# Reshaping a nanobody interface on a DUF86 protein

The target, a DUF86 domain-containing protein from *Phaeodactylibacter xiamenensis*: MYEKKNFTYIMTILESIEKIFLYTESFEDPDRFFEANEQMNFNASQILLLVIGEEVKKIDNNLKEEHKGIPWPEISKLRNRIAHDYRSIDPNISFDIIKNYLPKLKSELVKMLDKVSFESALLIKTVNSNQYRHLKYLIDEEE

The starting nanobody: QVQLQESGGGLVQAGGSLRLSCAASGNIDSTYTAGWYRQAPGKEREFVAAIYSGGDTTYADSVKGRFTISRDNAKNTVYLQMNSLKPEDTAVYYCASLFDQYWGQGTQVTVSS

A model of the two together, with the target as the first chain:
Amino acid sequence: MYEKKNFTYIMTILESIEKIFLYTESFEDPDRFFEANEQMNFNASQILLLVIGEEVKKIDNNLKEEHKGIPWPEISKLRNRIAHDYRSIDPNISFDIIKNYLPKLKSELVKMLDKVSFESALLIKTVNSNQYRHLKYLIDEEE
Amino acid sequence: QVQLQESGGGLVQAGGSLRLSCAASGNIDSTYTAGWYRQAPGKEREFVAAIYSGGDTTYADSVKGRFTISRDNAKNTVYLQMNSLKPEDTAVYYCASLFDQYWGQGTQVTVSS
């Protein structure tokens, strides 16, 4: 079992993914996604992609090595583009990553959480908080 | 720095085939997540196909069954095999590294009827 600090990193990433899904679920077209609400949905999604890129760096390297199907170095590089060259971000690429890749990352992160040492009460308390309420599926997955 | 260079474009008759290549150089992992996009005159750039670092592929509905994305890691090259070409496939085709967001210069594909 991996150290409890990995719980915080994985939960932060999962919450960010679920919020991105909320911000993008009504769009089928990257240009409409980009233009919506004076770019609010796009900008919020980029900030959360930045958070994902930062948090994956903190996950225990041995735990990441057990999940090699995820391109951990590439995800980390996403943060650098967003932080340092925001005007060059292509909405088509961002939309493709969100729609076609984030679901796979979510699925692997859920599996990784099973390998992390934490109290069941901590998970229950966390997903019952307002910030993490979209992660309640983590306590219902046995059903 | 990273450079992506497309090649293999040209003029082809409808029903024909072309294979595009994207050679990558510079500081980039040979298993980078790669994509092909295209832009026809007067239209927005659109997604065509991607191959992820783990080998999974995705395709736009308009090309599924006709186009195949693949890679040769030893040559650091990504390919787009385009079969059963149609006039509506006429566009400039760009390769990209999806997570790094580097772009090639593009290669013209023209499909005549």
């Amino acid at each position: 079992m991996y150290e409890k600090k990995n719980f915080t990193y994985i939960m932060t990433i999962l919450e960010s993914i679920e919020k991105i899904f909320l911000y993008t679920e009504s769009f089928e077209d990257p240009d409409r996604f980009f233009e919506a609400n004076e770019q609010m949905n796009f900008n919020a999604s980029q900030i959360l992609l930045l958070v994902i890129g930062e948090e994956v760096k903190k996950i225990d390297n041995n735990l990441k090595e057990e999940h090699k199907g995820i391109p951990w170095p590439e995800i980390s590089k996403l943060r650098n583009r967003i932080a340092h060259d925001y005007r060059s971000i292509d909405p088509n690429i961002s939309f493709d990553i969100i729609k076609n890749y984030l679901p796979k990352l979510k699925s692997e992160l859920v599996k990784m959480l099973d390998k992390v040492s934490f109290e069941s009460a901590l998970l229950i308390k966390t997903v019952n908080s307002n910030q993490y309420r979209h992660l309640k599926y983590l306590i219902d997955e046995e059903e | 720095q990273v450079q992506l260079q497309e090649s293999g474009g040209g003029l082809v008759q409808a029903g024909g085939s072309l294979r595009l290549s994207c050679a990558a150089s510079g500081n980039i992992d040979s298993t980078y997540t790669a994509g092909w996009y295209r832009q026809a005159p007067g239209k927005e750039r659109e997604f065509v196909a991607a191959i992820y670092s783990g080998g999974d592929t995705t395709y736009a509905d308009s090309v599924k069954g006709r186009f195949t994305i693949s890679r040769d890691n030893a040559k650091n090259t990504v390919y787009l095999q385009m079969n059963s070409l149609k006039p509506e496939d006429t566009a400039v085709y760009y390769c990209a590294s999806l997570f790094d967001q580097y772009w090639g210069q593009g290669t013209q594909v023209t499909v005549s009827s």

The site was largely helical, with target Ile75, Leu78, Ile93, Ile97 and Tyr101 forming a nonpolar surface bordered by Glu74, Arg81, Asp90 and Lys104. All structures and shifts in binding described here came from calculation, not experiment. Residues are numbered sequentially along each chain, without an antibody numbering scheme. Each candidate was built from, and compared with, the working design, meaning the best one so far.

## The rim of the site

The first candidate carried Tyr32→Trp, in CDR1, where the tyrosine only grazed target Glu74. Predicted affinity held steady, so the change was set aside. Tryptophan made equally little contact, probably leaving its larger ring with nothing more to grip.

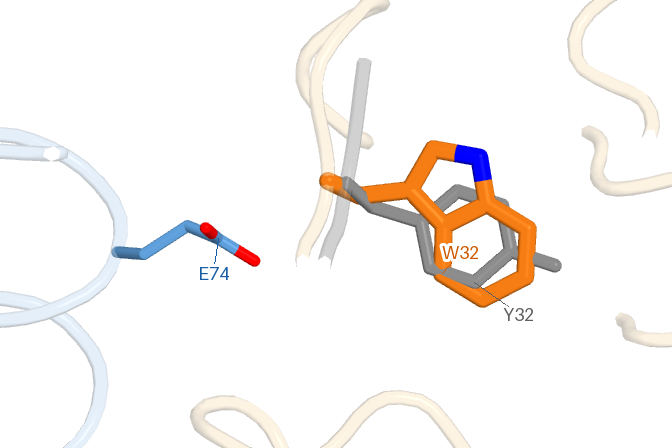
Tyr32→Trp beside target Glu74, with the old side chain gray, the new one orange and target residues blue. Dashes in these pictures mark polar contacts in a single prediction; the text follows the consensus of the predictions, so the two can differ.

Next came Asp56→Glu + Ala96→Arg + Leu98→Asn. In CDR2, Asp56 formed a salt bridge with target Lys104; in CDR3, Ala96 brushed target Ile93 and Leu98 rested against it. The calculation strongly disfavored this set and yielded no reliable complex. Charged and polar groups beside an isoleucine may have been costly to bury, though no single change could be blamed.

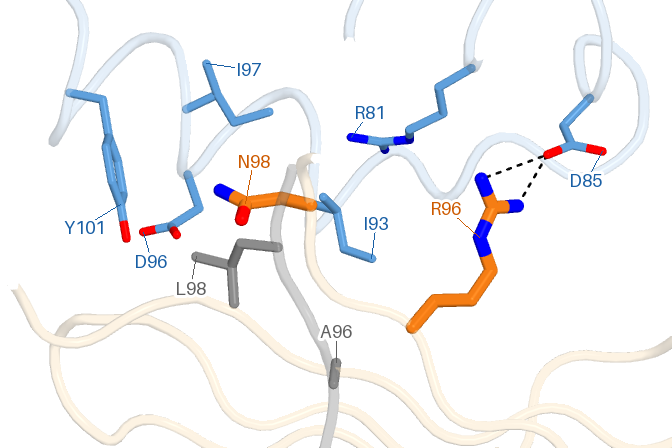
Leu98→Asn and Ala96→Arg, with target Ile93, Asp96 and Ile97.

## CDR3 and the nonpolar surface

Phe99→Leu replaced a CDR3 ring that lay against target Glu74, Ile75, Leu78, Ile97 and Tyr101. Predicted affinity decreased sharply, and the binding geometry became uncertain. Leucine is also hydrophobic, so the size and flat shape of the ring probably mattered.

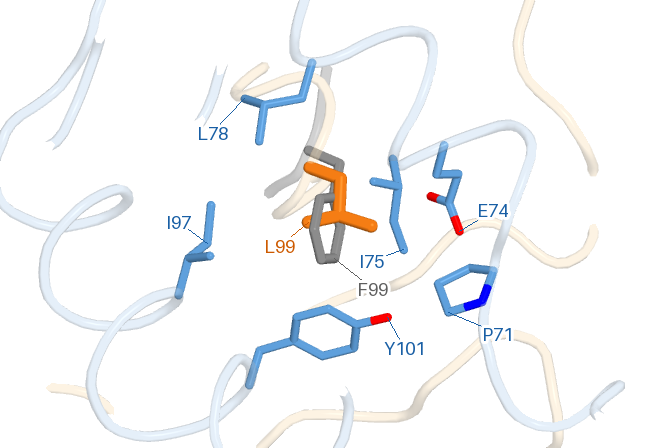
Phe99→Leu among target Ile75, Leu78, Ile97 and Tyr101.

Phe99→Asn put an amide in place of the same ring. This too was heavily disfavored by the calculation, with no dependable placement of the nanobody. Asparagine would fill less space and would shed water with few hydrogen-bonding partners in return.

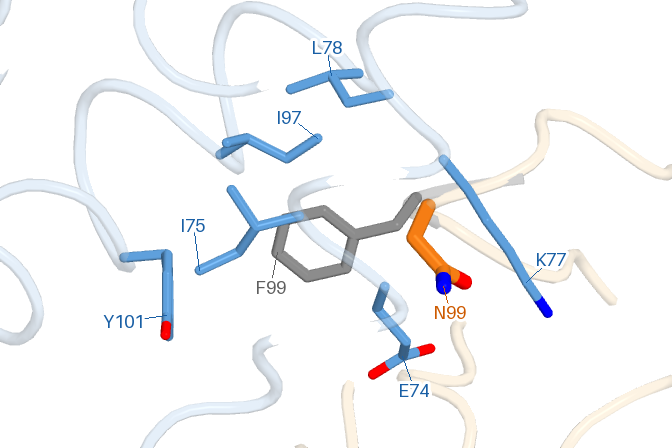
Phe99→Asn overlaid on the working design's pose, near target Leu78, Ile97 and Tyr101.

## Where the loops meet the polar border

Thr33→Asp altered a CDR1 residue that hydrogen-bonded to target Glu74 through both backbone and side chain. A steep decrease in predicted affinity followed, and the pose was unresolved. The likely cause was the swap of a hydroxyl donor for a carboxylate that would repel the glutamate.

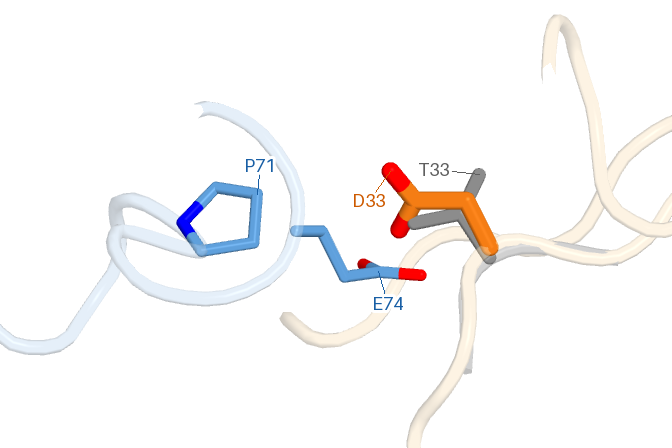
Thr33→Asp overlaid on the working design's pose, beside target Pro71 and Glu74.

Thr33→Asp + Asp100→Leu + Gln101→His extended that change into CDR3. The backbone of Asp100 bonded to target Arg81, while Gln101 lay on target Ile89 and Ile93 and bonded to the backbone of Asp90. The combination was strongly disfavored by the calculation and gave no trustworthy structure. Asp33 had been damaging alone, so little could be learned about its companions.

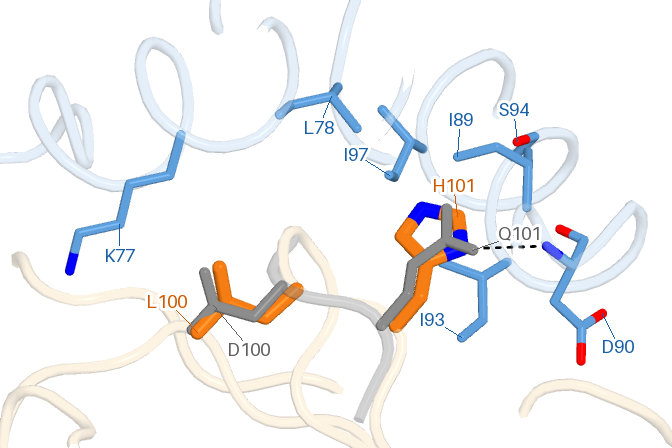
Gln101→His and Asp100→Leu, with target Lys77, Ile89, Asp90 and Ile93.

Thr33→Ser + Tyr52→Phe + Phe99→Thr changed the partner of Glu74, a CDR2 ring resting on target Tyr101, and the ring on the nonpolar surface. Predicted affinity fell a long way, leaving no credible pose. The earlier candidates made the loss of Phe99 the leading suspect.

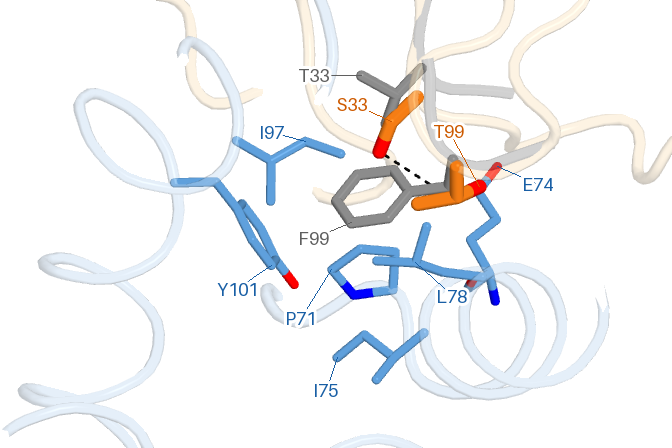
Phe99→Thr and Thr33→Ser near target Glu74, Leu78 and Ile97.

Asp56→Tyr + Asp100→Asn + Tyr102→Arg involved the salt bridge to target Lys104, the backbone bond to Arg81, and a CDR3 tyrosine that scarcely reached Arg81. Predicted affinity was essentially unchanged, and the working design stayed. Tyr56 leaned on Lys104, Asn100 kept the backbone bond, and Arg102 brought a positive charge close to Arg81. Elsewhere, binder Trp103 gained a hydrogen bond to target Asp90, while Phe99 lost touch with Tyr101. Gains and losses may have cancelled, but the salt bridge appeared dispensable in this combination.

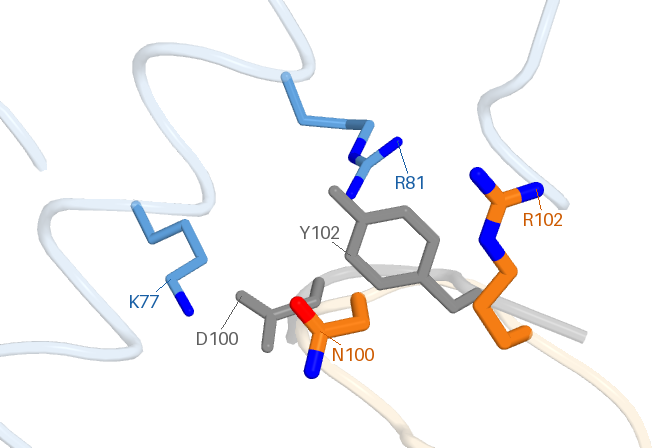
Asp100→Asn and Tyr102→Arg beside target Lys77 and Arg81.

Tyr32→Leu + Ala50→Leu + Gln101→Leu placed a leucine in each CDR. Tyr32 had grazed target Glu74, Ala50 had no consistent contact, and Gln101 had met Ile89, Ile93 and the Asp90 backbone. The calculation weighed heavily against this candidate and could not position it reliably. Losing the glutamine's hydrogen bond or crowding position 50 could each have contributed.

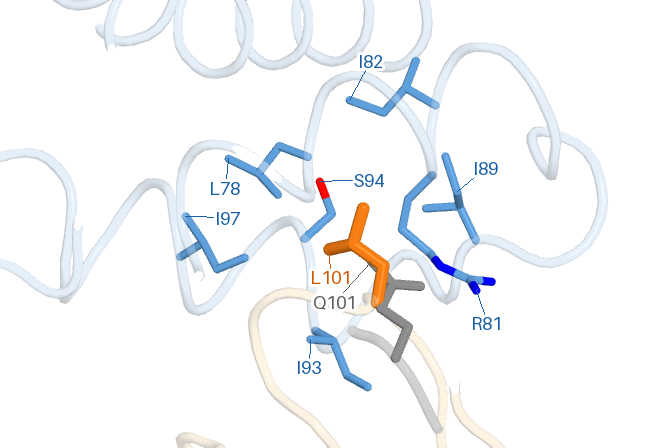
Gln101→Leu among target Leu78, Ile89 and Ile93.

## CDR1 and CDR2 around Glu74

Thr33→Ser, this time alone, removed a methyl group from the residue bonded to target Glu74. Predicted affinity increased, and this became the working design. Serine kept the backbone and side-chain bonds, and binder Ser53 now also bonded to Glu74. The smaller side chain may have let the loops settle more comfortably.

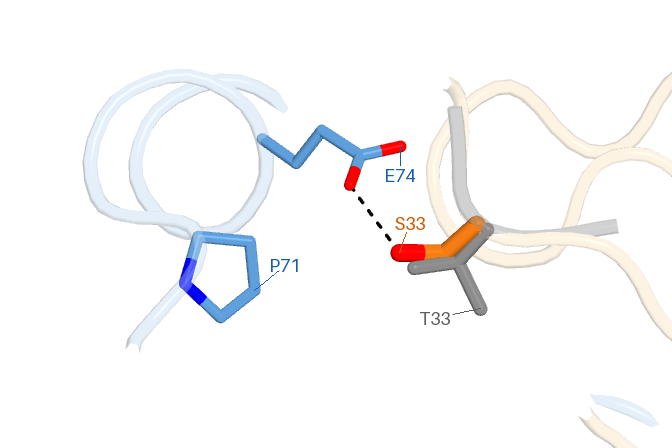
Thr33→Ser beside target Pro71 and Glu74.

Ser33→Tyr moved that Glu74-bonding hydroxyl onto an aromatic ring. The result was a large decrease in predicted affinity and an ill-defined complex. Tyrosine was probably too bulky, with its hydroxyl too far from the backbone to preserve the same bonding.

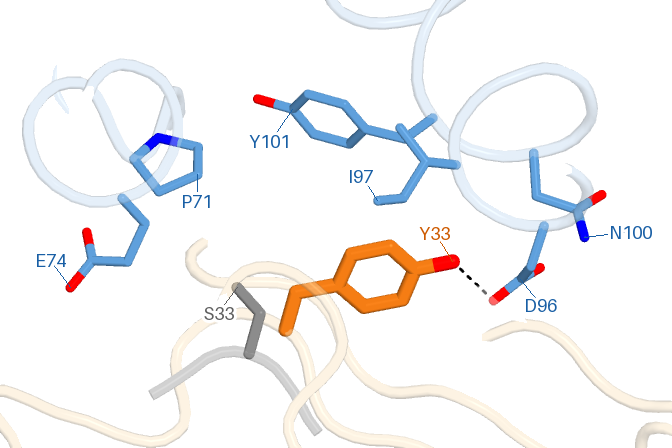
Ser33→Tyr with target Pro71, Glu74, Ile97 and Tyr101.

Ser33→Thr + Gly54→Tyr + Leu98→Asn combined a reversion at Glu74 with changes to a CDR2 glycine skimming target Lys68 and Gly69 and a leucine now only lightly touching Ile93 and Ile97. The calculation disfavored it by a wide margin, and no convincing pose emerged. Threonine had been tolerated earlier, so suspicion fell on bulk at 54 or polarity at 98.

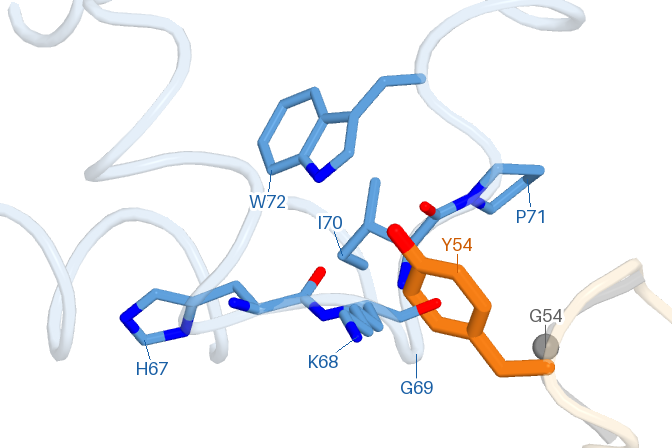
Gly54→Tyr overlaid on the working design's pose, near target Lys68, Gly69 and Pro71.

Ser53→Gly removed the CDR2 hydroxyl that bonded to target Glu74. The calculation favored this change, and it was carried forward. Glycine made only glancing contact with Pro71 and Glu74; binder Tyr37 gained contact with target Asn92, and Phe99 lost contact with Pro71. These shifts did not clearly explain the gain, although glycine may have relieved strain in the loop.

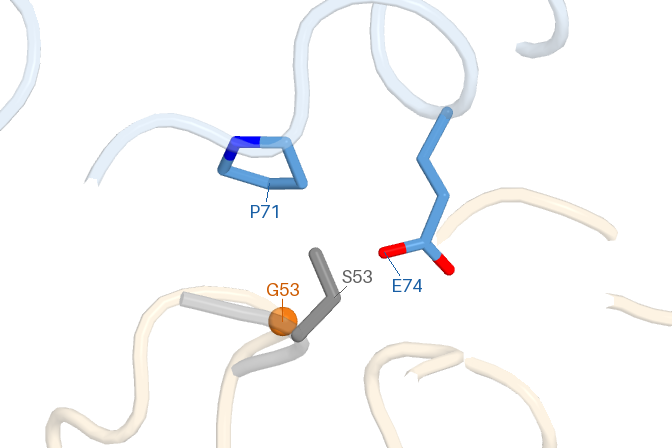
Ser53→Gly near target Pro71 and Glu74.

## The Ile93 and Ile97 face

Tyr32→Trp + Thr58→Ser + Leu98→Val changed residues that grazed target Glu74, lay against Asn100, and rested on Ile93, respectively. Predicted affinity rose, and all three entered the working design. Trp32 remained peripheral, Ser58 stayed on Asn100, and Val98 sat against Ile97. Binder Tyr102 gained a hydrogen bond to target Arg81, although Asp100 drew near the like-charged Glu74. Trp32 alone had been neutral in the starting design, hinting that the smaller side chains helped, but neither was tested separately.

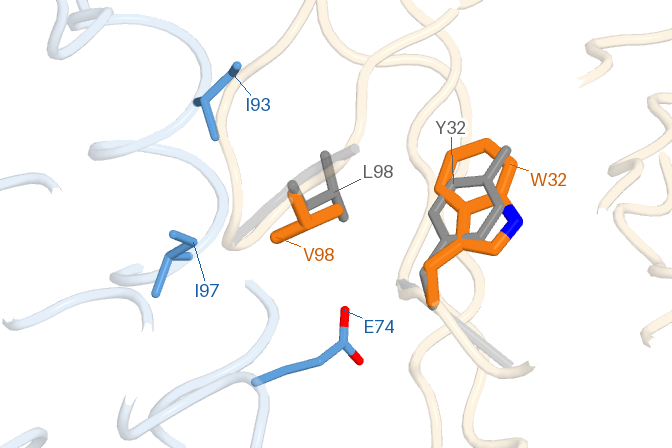
Leu98→Val and Tyr32→Trp, with target Glu74, Ile93 and Ile97.

Val98→Trp + Phe99→Val + Asp100→Trp rearranged the CDR3 stretch that touched target Ile97, covered the nonpolar surface and bonded to Arg81. Predicted affinity decreased greatly, and the changes were dropped. Trp98 reached Pro71, Glu74, Ile97 and Tyr101, but Val99 met only Glu74 and Lys77, and Trp100 hardly touched Arg81. Binder Tyr52 and Ser58 gained bonds to the target Asn100 backbone, while the bonds to Arg81 disappeared. A neighboring ring apparently could not replace Phe99's reach to Ile75 and Leu78.

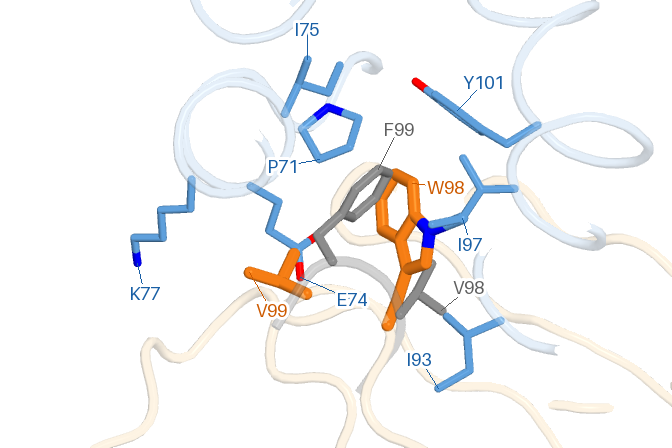
Phe99→Val and Val98→Trp among target Glu74, Ile75, Ile97 and Tyr101.

## What the target asks of a binder

The best design carried Tyr32→Trp + Thr33→Ser + Ser53→Gly + Thr58→Ser + Leu98→Val, with a confidently modelled interface and a predicted affinity far above the start.

Its sequence: QVQLQESGGGLVQAGGSLRLSCAASGNIDSTWSAGWYRQAPGKEREFVAAIYGGGDTSYADSVKGRFTISRDNAKNTVYLQMNSLKPEDTAVYYCASVFDQYWGQGTQVTVSS

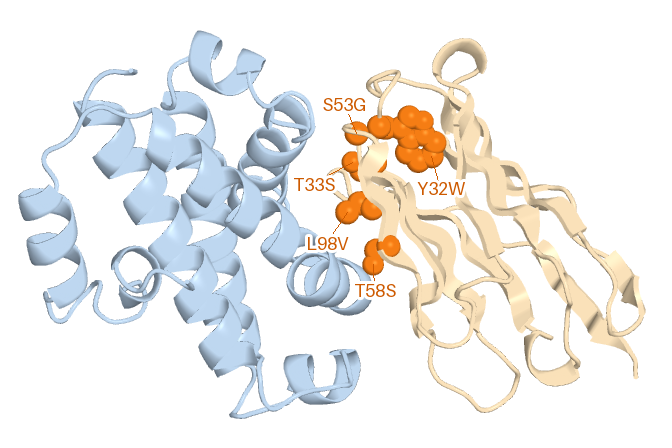
The final complex, with the target pale blue, the binder pale orange and side chains that differ from the start as orange spheres.

The predictions favor phenylalanine at binder position 99, covering target Ile75, Leu78, Ile97 and Tyr101, and a small hydroxyl residue at 33, preferably serine, bonded to target Glu74. They also favor glycine at 53 and, less certainly, valine at 98 and serine at 58. Binder Gln101, Tyr102 and Trp103 supplied modelled hydrogen bonds to target Asp90 and Arg81, while framework Tyr37 and Phe47 covered the helix around target Asp96. Positions 32 and 56 appeared more forgiving.

The calculations argue against smaller side chains at 99 and against negative charge or bulk at 33. Asparagine at 98 and replacements for Gln101 also warrant caution, though these were only seen in disfavored combinations.